Reshaping a nanobody against a Flavobacteriaceae DUF4251 protein

The target, a DUF4251 domain-containing protein from Flavobacteriaceae: MKTKLITTMVCLLITSILCGQTKAEERIIKEQSSEKQYLKIKEMVNSGAFRVDVKFVQPMGGSSINRYGDGYYLKISSKTVECNLPYFGEVHTSGYGNGRGIVLDATYENYEVNCKDKKQKIVIKFKANNELENYDIILTVFKNGNSSFSVQSINRNTISYSGKISSIS

The starting nanobody: QVKLQESGGGLVQPGGSLRLSCASSVPNDDLYEMGWYRQAPGKQRELVAGIIDEGWASYADSVKGRFTISRDDAKNTVFLQMNSLTTEDTAVYYCNALEPSEEEFQNYWGQGTQVTVSS

Modelled complex:
């Protein structure tokens, strides 16, 4: 009777400890996985060579527009920005209208990276121009690779895009 | 769900000023963009101002130089300072927020606050 009771009590204590350890281990593994995801994103951004493929376009004051698979992108490499982006919105200079895209192949300027580690996101700001327009660009990259960026120009209403970041191999 | 609550609307004389506030149920830093839209009777809702980050604000042409959007992230609040008001600014003003999701933005709207500019 004494031996059976001690064995049962030890088994119950072991199972309770293991169950508590399993929950603590799952929490630690989830935190480490989240930090590992974010570290990979930080490495990708810090490489200075990455691409955001556009899935959705968010015009100022309008509804989101699905452009998934249409080949629109923002690409950063070697101090340059390259993009081909659709535009929907008001243009403030005469001669422009809806559907005139934003095309860049230029050296970017004032490139700033702000790693918001507590929120596990990265905010990137820079300027670029083509011969017609000057653009300010803000890009937010989340740990899962989802990315949102906005393009601002004196000549147009601001427009936003969402998509997925990937490395340039 | 993000909940937005506007305040600060009211009746004001032409040339006067008002300050609108919008409180968010989530930290401002969890949102991509916050902004203000307005709708006058018989008109479509139009953008007034939006803000993504400090120094990253945009304005409709009709309000540039008169209105200023700002944010207070400690209070989870965005503001619209409206100066030099005219009768053309009379409308219901709505707070808007864009929340990033897995594949697209999610839009959230407040209930609106009436601004009336009248003698």
């Amino acid at each position: 009777m004494k031996t059976k009771l001690i064995t049962t009590m030890v088994c119950l204590l072991i199972t309770s400890i293991l169950c508590g350890q399993t929950k603590a281990e799952e929490r630690i593994i989830k935190e480490q996985s989240s930090e590992k995801q974010y570290l990979k994103i930080k490495e990708m951004v810090n490489s200075g060579a990455f691409r955001v493929d556009v899935k959705f376009v968010q015009p100022m004051g309008g509804s989101s527009i699905n452009r998934y698979g249409d080949g629109y992108y923002l690409k950063i490499s070697s101090k340059t920005v390259e993009c081909n982006l659709p535009y929907f919105g008001e243009v403030h200079t005469s001669g422009y209208g809806n559907g005139r895209g934003i095309v860049l192949d230029a050296t970017y300027e004032n490139y700033e990276v702000n790693c918001k580690d507590k929120k596990q996101k990265i905010v990137i700001k820079f300027k670029a121009n083509n011969e017609l327009e000057n653009y300010d660009i803000i890009l937010t990259v989340f740990k899962n690779g989802n990315s949102s960026f906005s393009v601002q120009s004196i000549n147009r209403n601001t427009i936003s895009y969402s998509g997925k970041i990937s490395s340039i191999s | 769900q993000v909940k937005l609550q506007e305040s600060g609307g009211g009746l004001v004389q032409p040339g006067g000023s008002l300050r609108l506030s919008c409180a968010s149920s989530v930290p401002n830093d969890d949102l991509y963009e916050m902004g203000w839209y307005r709708q006058a009777p018989g008109k479509q809702r139009e953008l007034v101002a939006g803000i993504i980050d400090e120094g990253w604000a945009s304005y409709a042409d009709s309000v540039k130089g008169r209105f200023t959007i700002s944010r207070d992230d400690a209070k989870n609040t965005v503001f619209l300072q409206m100066n030099s008001l005219t009768t053309e600014d009379t409308a219901v003003y709505y707070c808007n927020a864009l929340e990033p999701s897995e594949e697209e933005f999610q839009n959230y709207w407040g209930q609106g606050t009436q601004v009336t500019v009248s003698s």

The site lies mostly on the target's β-strands. The binder's CDR1 reaches a cluster of lysines, CDR2 covers target Ile138 and Gln152, and CDR3 runs past target Phe56 and Ser162. Numbering is sequential along each chain, not an antibody scheme. All structures and binding changes here are computed, not measured. Each mutant is built on the best design so far, the current lead, and is compared with it.

What does Trp56Phe/Ala57Ile do in CDR2? It is predicted to be helpful, and becomes the current lead. The smaller ring gives up target Lys125 but still covers the stretch from Asp136 to Ile138. Binder residue 57 keeps its backbone hydrogen bond to target Gln152, and binder Asp53 gains a salt bridge to target Lys116. Either substitution could be responsible.

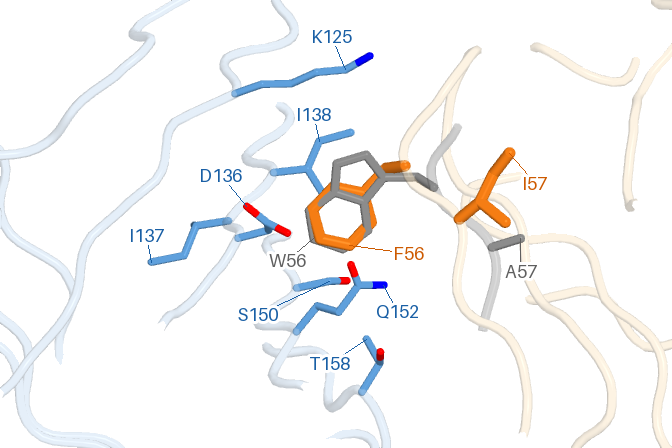
Trp56Phe/Ala57Ile, with old side chains gray, new ones orange, and target residues including Ile138 and Gln152 blue. These views use one predicted model apiece and draw its polar contacts as dashes; only those that persist from model to model count as bonds in the text.

How does Asp29Ala/Tyr32Asp/Phe56Asn fare? It is computed to be strongly unfavorable. No reliable pose emerges, so we know only what the old side chains provide: a salt bridge to target Lys116, and aromatic packing around target Ser148 and Ile138.

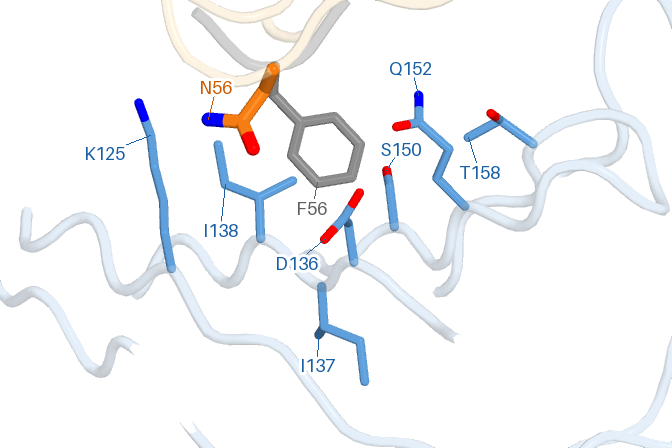
Phe56Asn, overlaid on the earlier pose near target Ile138 and Gln152.

What about Ser58Asp/Pro100Leu/Glu103Ile? This mutant is expected to enhance affinity, and takes the lead. Binder Asp58 hydrogen-bonds to target Thr158 as well as Gln152, while the leucine stays on target Phe142. Binder Ile103 retains the backbone bond to target Ser162 and extends its packing from target Phe56 to Lys55 and Asn146, plausibly a better fit beside an aromatic ring.

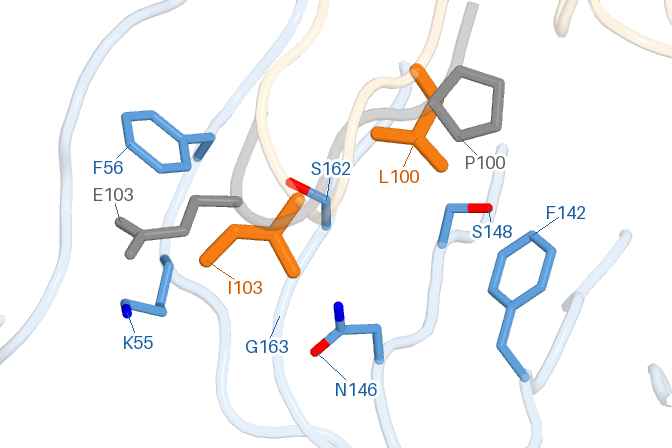
Glu103Ile and Pro100Leu near target Lys55, Phe56 and Phe142.

How does CDR3 respond to Glu104Leu/Phe105Trp/Asn107Ser? The combination is predicted to be very harmful. Binder residue 104 leaves target Phe56, and residue 107 loses its bond to the backbone of target Gly62. The tryptophan reaches target Ser148 but abandons Gln58, Tyr161 and Ser162, perhaps because it is too bulky.

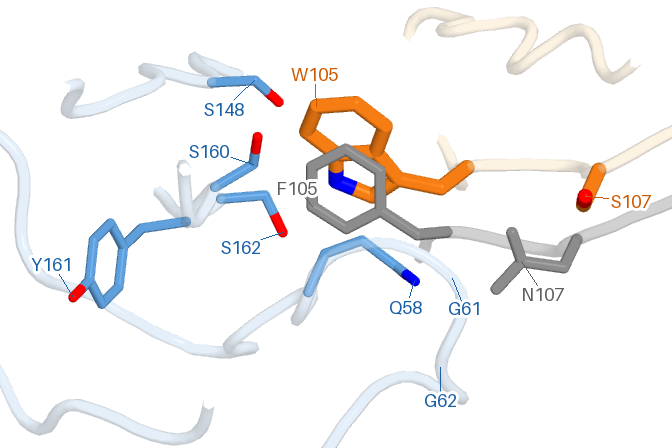
Phe105Trp and Asn107Ser near target Gln58, Gly62 and Ser160.

And Asp58Leu/Ile103Phe/Phe105Arg? It is expected to reduce affinity. Binder Leu58 trades hydrogen bonds for packing on target Met60, and binder Phe103 only grazes target Asn144, losing the isoleucine's packing and backbone bond. The arginine's new hydrogen bonds to target Gln58, Ser148 and Ser160 apparently do not compensate.

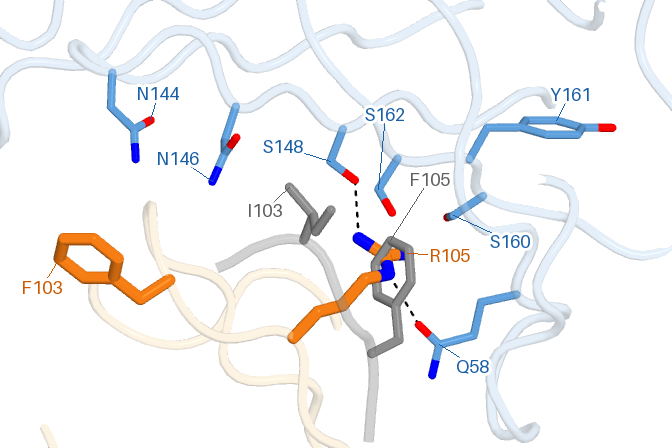
Phe105Arg and Ile103Phe near target Gln58, Asn144 and Ser160.

What happens with Tyr32Ser/Ile52Leu/Leu98Met? The result is computed to be highly unfavorable, and the binder cannot be placed with confidence. The old side chains rest on target Ser148, Ile138 and Gln58, respectively. Like the earlier mutant that loses the pose, this one lacks a ring at binder position 32, though neither isolates that change.

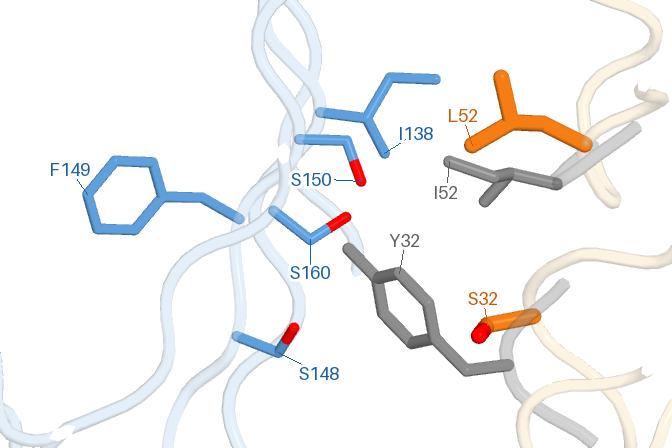
Tyr32Ser and Ile52Leu near target Ile138, Ser148 and Ser150.

What is the effect of Phe56Tyr/Glu102His? It is predicted to be harmful. The tyrosine adds hydrogen bonds to the target backbone at Asp136, Ser150 and Gln152, while binder residue 102 now holds target Asn146 through its backbone, and binder Asp53 leaves target Ile138. Burying a hydroxyl may cost more than its bonds repay, though the histidine could also contribute.

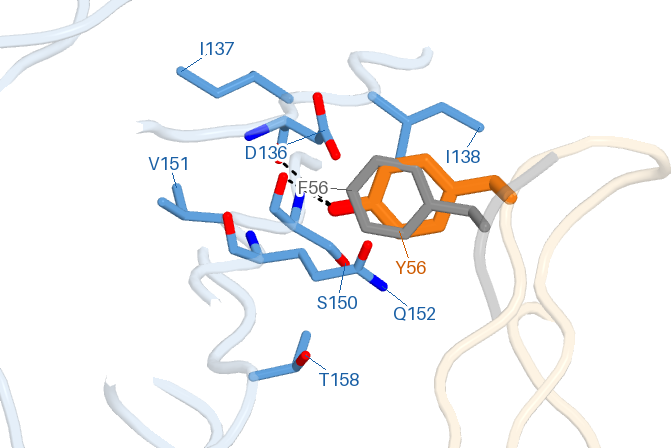
Phe56Tyr near target Asp136, Ser150 and Gln152.

Where does Tyr32Trp/Ile52Val/Leu98Pro land? It is expected to reduce affinity sharply. The tryptophan spreads across target Ile138, Thr140 and Phe149, and the valine stays on Ile138, but the proline loses target Gln58. Proline also restricts the backbone and may distort the base of CDR3.

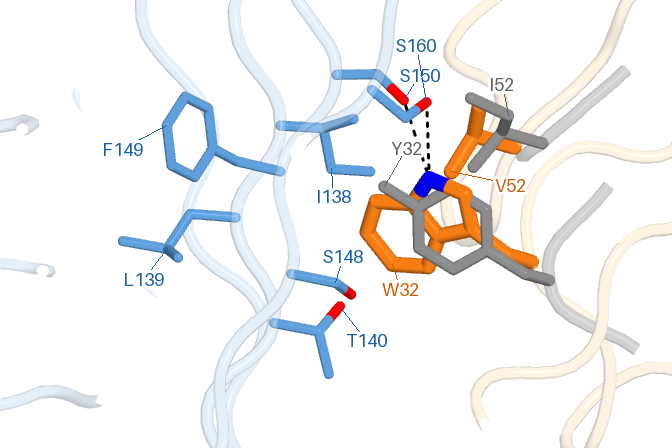
Tyr32Trp and Ile52Val near target Ile138, Thr140 and Phe149.

How about Tyr32His/Glu33Gln/Ile52Val? This set is computed to be favorable and becomes the current lead. Binder His32 hydrogen-bonds to target Ser150 and Ser160, suggesting that a compact polar ring suits these serines. The valine moves from target Ile138 to Met60 and Thr158, while the glutamine, like the glutamate, only brushes Met60. Binder Asp53 gains a bond to target Ser150, and binder Glu54 a salt bridge to target Lys116.

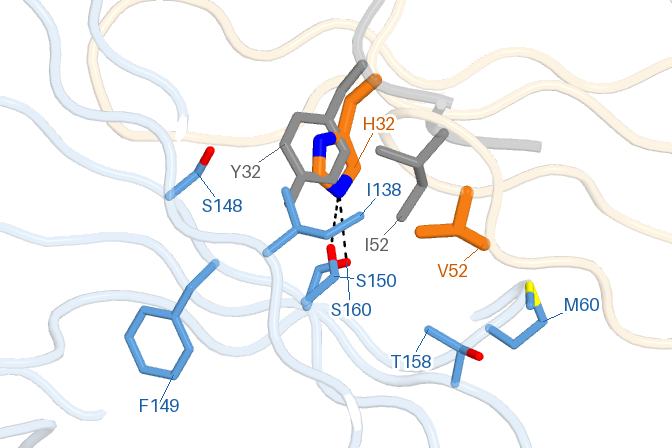
Tyr32His and Ile52Val near target Met60, Ser150 and Ser160.

What follows from Leu98Phe/Phe105Tyr? The pair is predicted to be very harmful. Binder Phe98 still touches target Gln58, but binder Tyr105 keeps only target Ser162, losing Gln58, Ser160 and Tyr161. The two rings may compete for space.

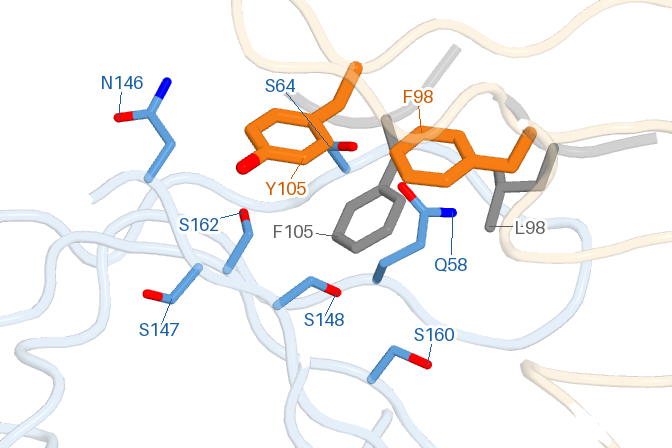
Phe105Tyr and Leu98Phe near target Gln58 and Ser162.

What does Asn28Leu/Gly55Val/Glu102Gly bring? It is predicted to be harmless but no better, so the lead stands. Binder residue 28 has no stable contact either way, and the valine just skims target Ile138. The glycine holds target Asn146 through its backbone, suggesting that the glutamate side chain is dispensable.

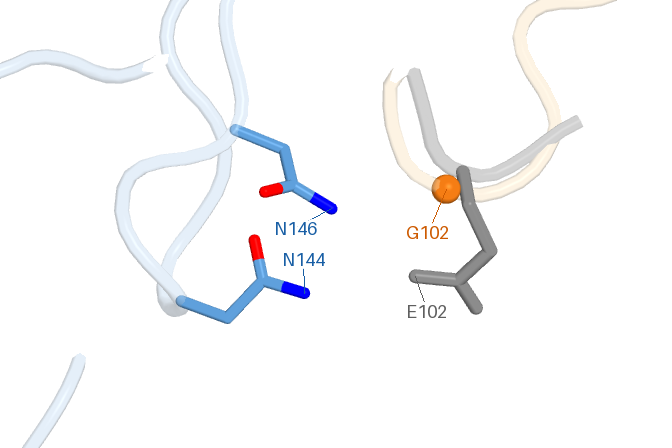
Glu102Gly near target Asn144 and Asn146.

And Glu54Gly/Leu98Ile/Asn107Ser? It is computed to be about neutral and is not kept. Salt bridges from binder residue 54 to target Lys116 and Lys125 disappear, as does the bond to target Gly62, while the isoleucine preserves packing on target Gln58. New contacts with target Lys121 and Met60 may offset the losses.

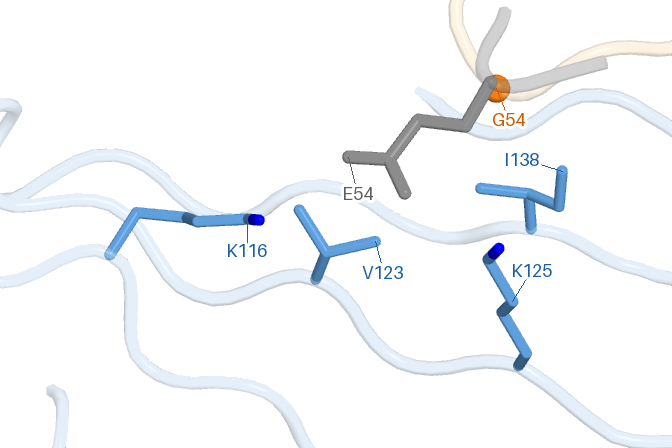
Glu54Gly near target Lys116, Val123 and Lys125.

How does Glu54Val/Glu104His compare? It is expected to reduce affinity greatly. Neither new residue holds the target, whereas the glutamates meet its lysines and Phe56, respectively. Since the previous mutant tolerates losing binder Glu54, position 104 is the likelier cause, though valine could bring its own strain.

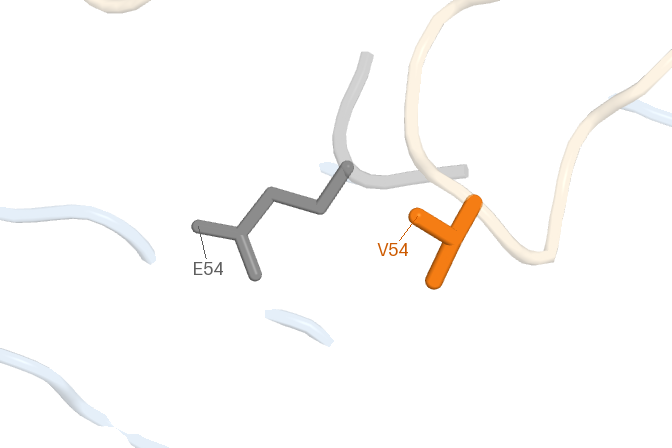
Glu54Val, with the old binder overlaid on the new pose and no target residue near enough to draw.

What comes of Asp53Met/Leu98Gln/Phe105Gln? The trio is computed to be strongly unfavorable. The methionine forfeits the aspartate's packing on target Ile138 and its hydrogen bond to target Ser150. Binder Gln98 stays against target Gln58, while binder Gln105 swaps the ring's broad packing for hydrogen bonds to target Ser64 and Ser148. As with arginine, polar bonds may be a poor replacement for that ring, although the loss at position 53 could matter as much.

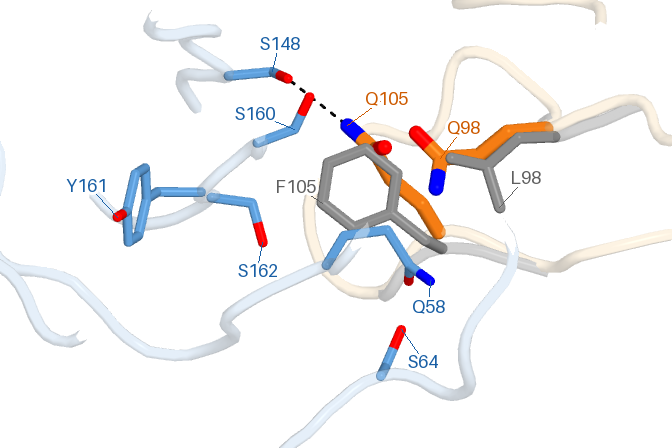
Phe105Gln and Leu98Gln near target Gln58, Ser64 and Ser148.

What about Glu54Leu/Glu104Val? Predicted affinity is roughly unchanged, and the lead stays. Binder residue 54 again loses its salt bridges, but binder Val104 remains on target Phe56, which leucine and histidine there fail to do. Packing therefore seems to matter more than charge at position 104.

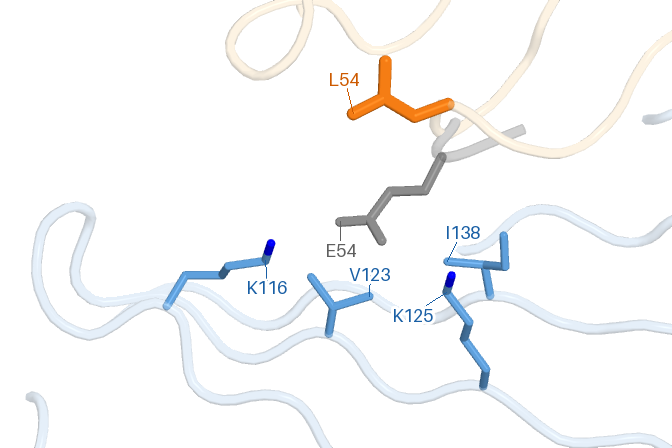
Glu54Leu near target Lys116, Val123 and Lys125.

How does Asp30Trp/Asp58Glu/Phe105Tyr turn out? It is predicted to be harmless, with no gain to carry forward. The tryptophan drops a salt bridge to target Lys119, and the glutamate reproduces the aspartate's contacts around target Thr158. This time binder Tyr105 keeps all of the phenylalanine's packing and adds hydrogen bonds to target Ser148 and the Tyr161 backbone. The earlier setback with this tyrosine thus probably stems from binder Phe98, alone or in combination with it.

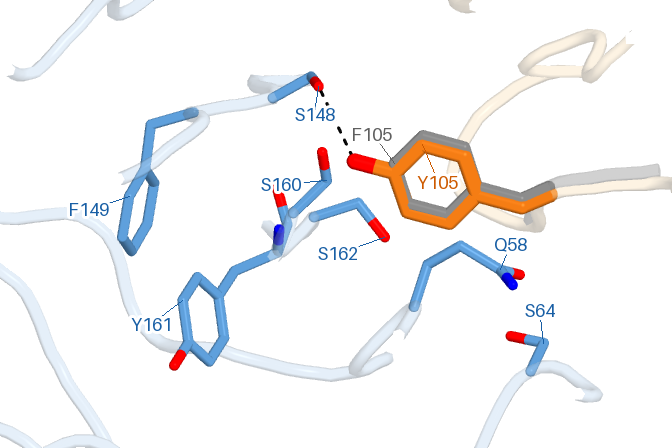
Phe105Tyr near target Gln58, Ser148 and Tyr161.

What does Gln33Met/Phe56Leu do? It is expected to leave affinity about the same, and the lead is unchanged. The methionine settles against target Met60. The leucine lets go of target Asp136, Ile137 and Thr158 but still covers Ile138, Ser150 and Gln152. A nonpolar side chain may be enough at binder position 56, unless the methionine is masking a loss.

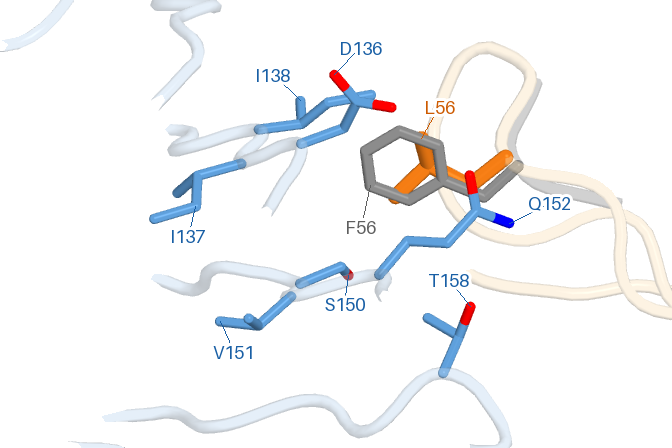
Phe56Leu near target Ile138, Ser150 and Gln152.

The best design overall carries Tyr32His/Glu33Gln/Ile52Val/Trp56Phe/Ala57Ile/Ser58Asp/Pro100Leu/Glu103Ile. It is predicted to bind far better than the starting nanobody, and its interface is modelled with confidence.

Its sequence: QVKLQESGGGLVQPGGSLRLSCASSVPNDDLHQMGWYRQAPGKQRELVAGIVDEGFIDYADSVKGRFTISRDDAKNTVFLQMNSLTTEDTAVYYCNALELSEIEFQNYWGQGTQVTVSS

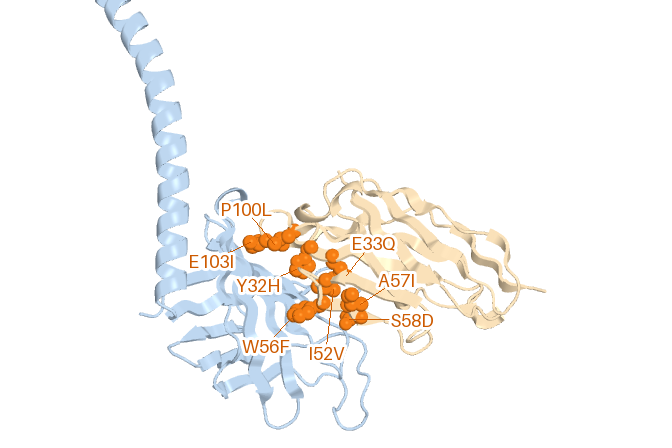
The final complex, with the target pale blue, the binder pale orange, and side chains that differ from the start as orange spheres.

For this target, the predictions favor moderately sized nonpolar side chains laid across the strands, with hydrogen bonds alongside. In CDR2, that means phenylalanine or leucine at binder position 56 over target Ile138, aspartate at 53 by target Ser150, and an acidic residue at 58 by target Thr158. In CDR1, the best design places histidine at 32 between target Ser150 and Ser160. CDR3 does best with leucine or isoleucine at 98 on target Gln58, leucine at 100 on target Phe142, isoleucine at 103 and glutamate or valine at 104 on target Phe56, and phenylalanine or tyrosine at 105 along target Ser160 to Ser162. The salt bridges from binder positions 30 and 54 to the target's lysines appear more negotiable.

Because the substitutions come in groups, the cautions are inferences too. The predictions favor avoiding the loss of the ring at binder position 32, proline or a large ring at 98, anything at 103 or 104 that lets go of target Phe56, and an oversized ring or a flexible polar side chain at 105.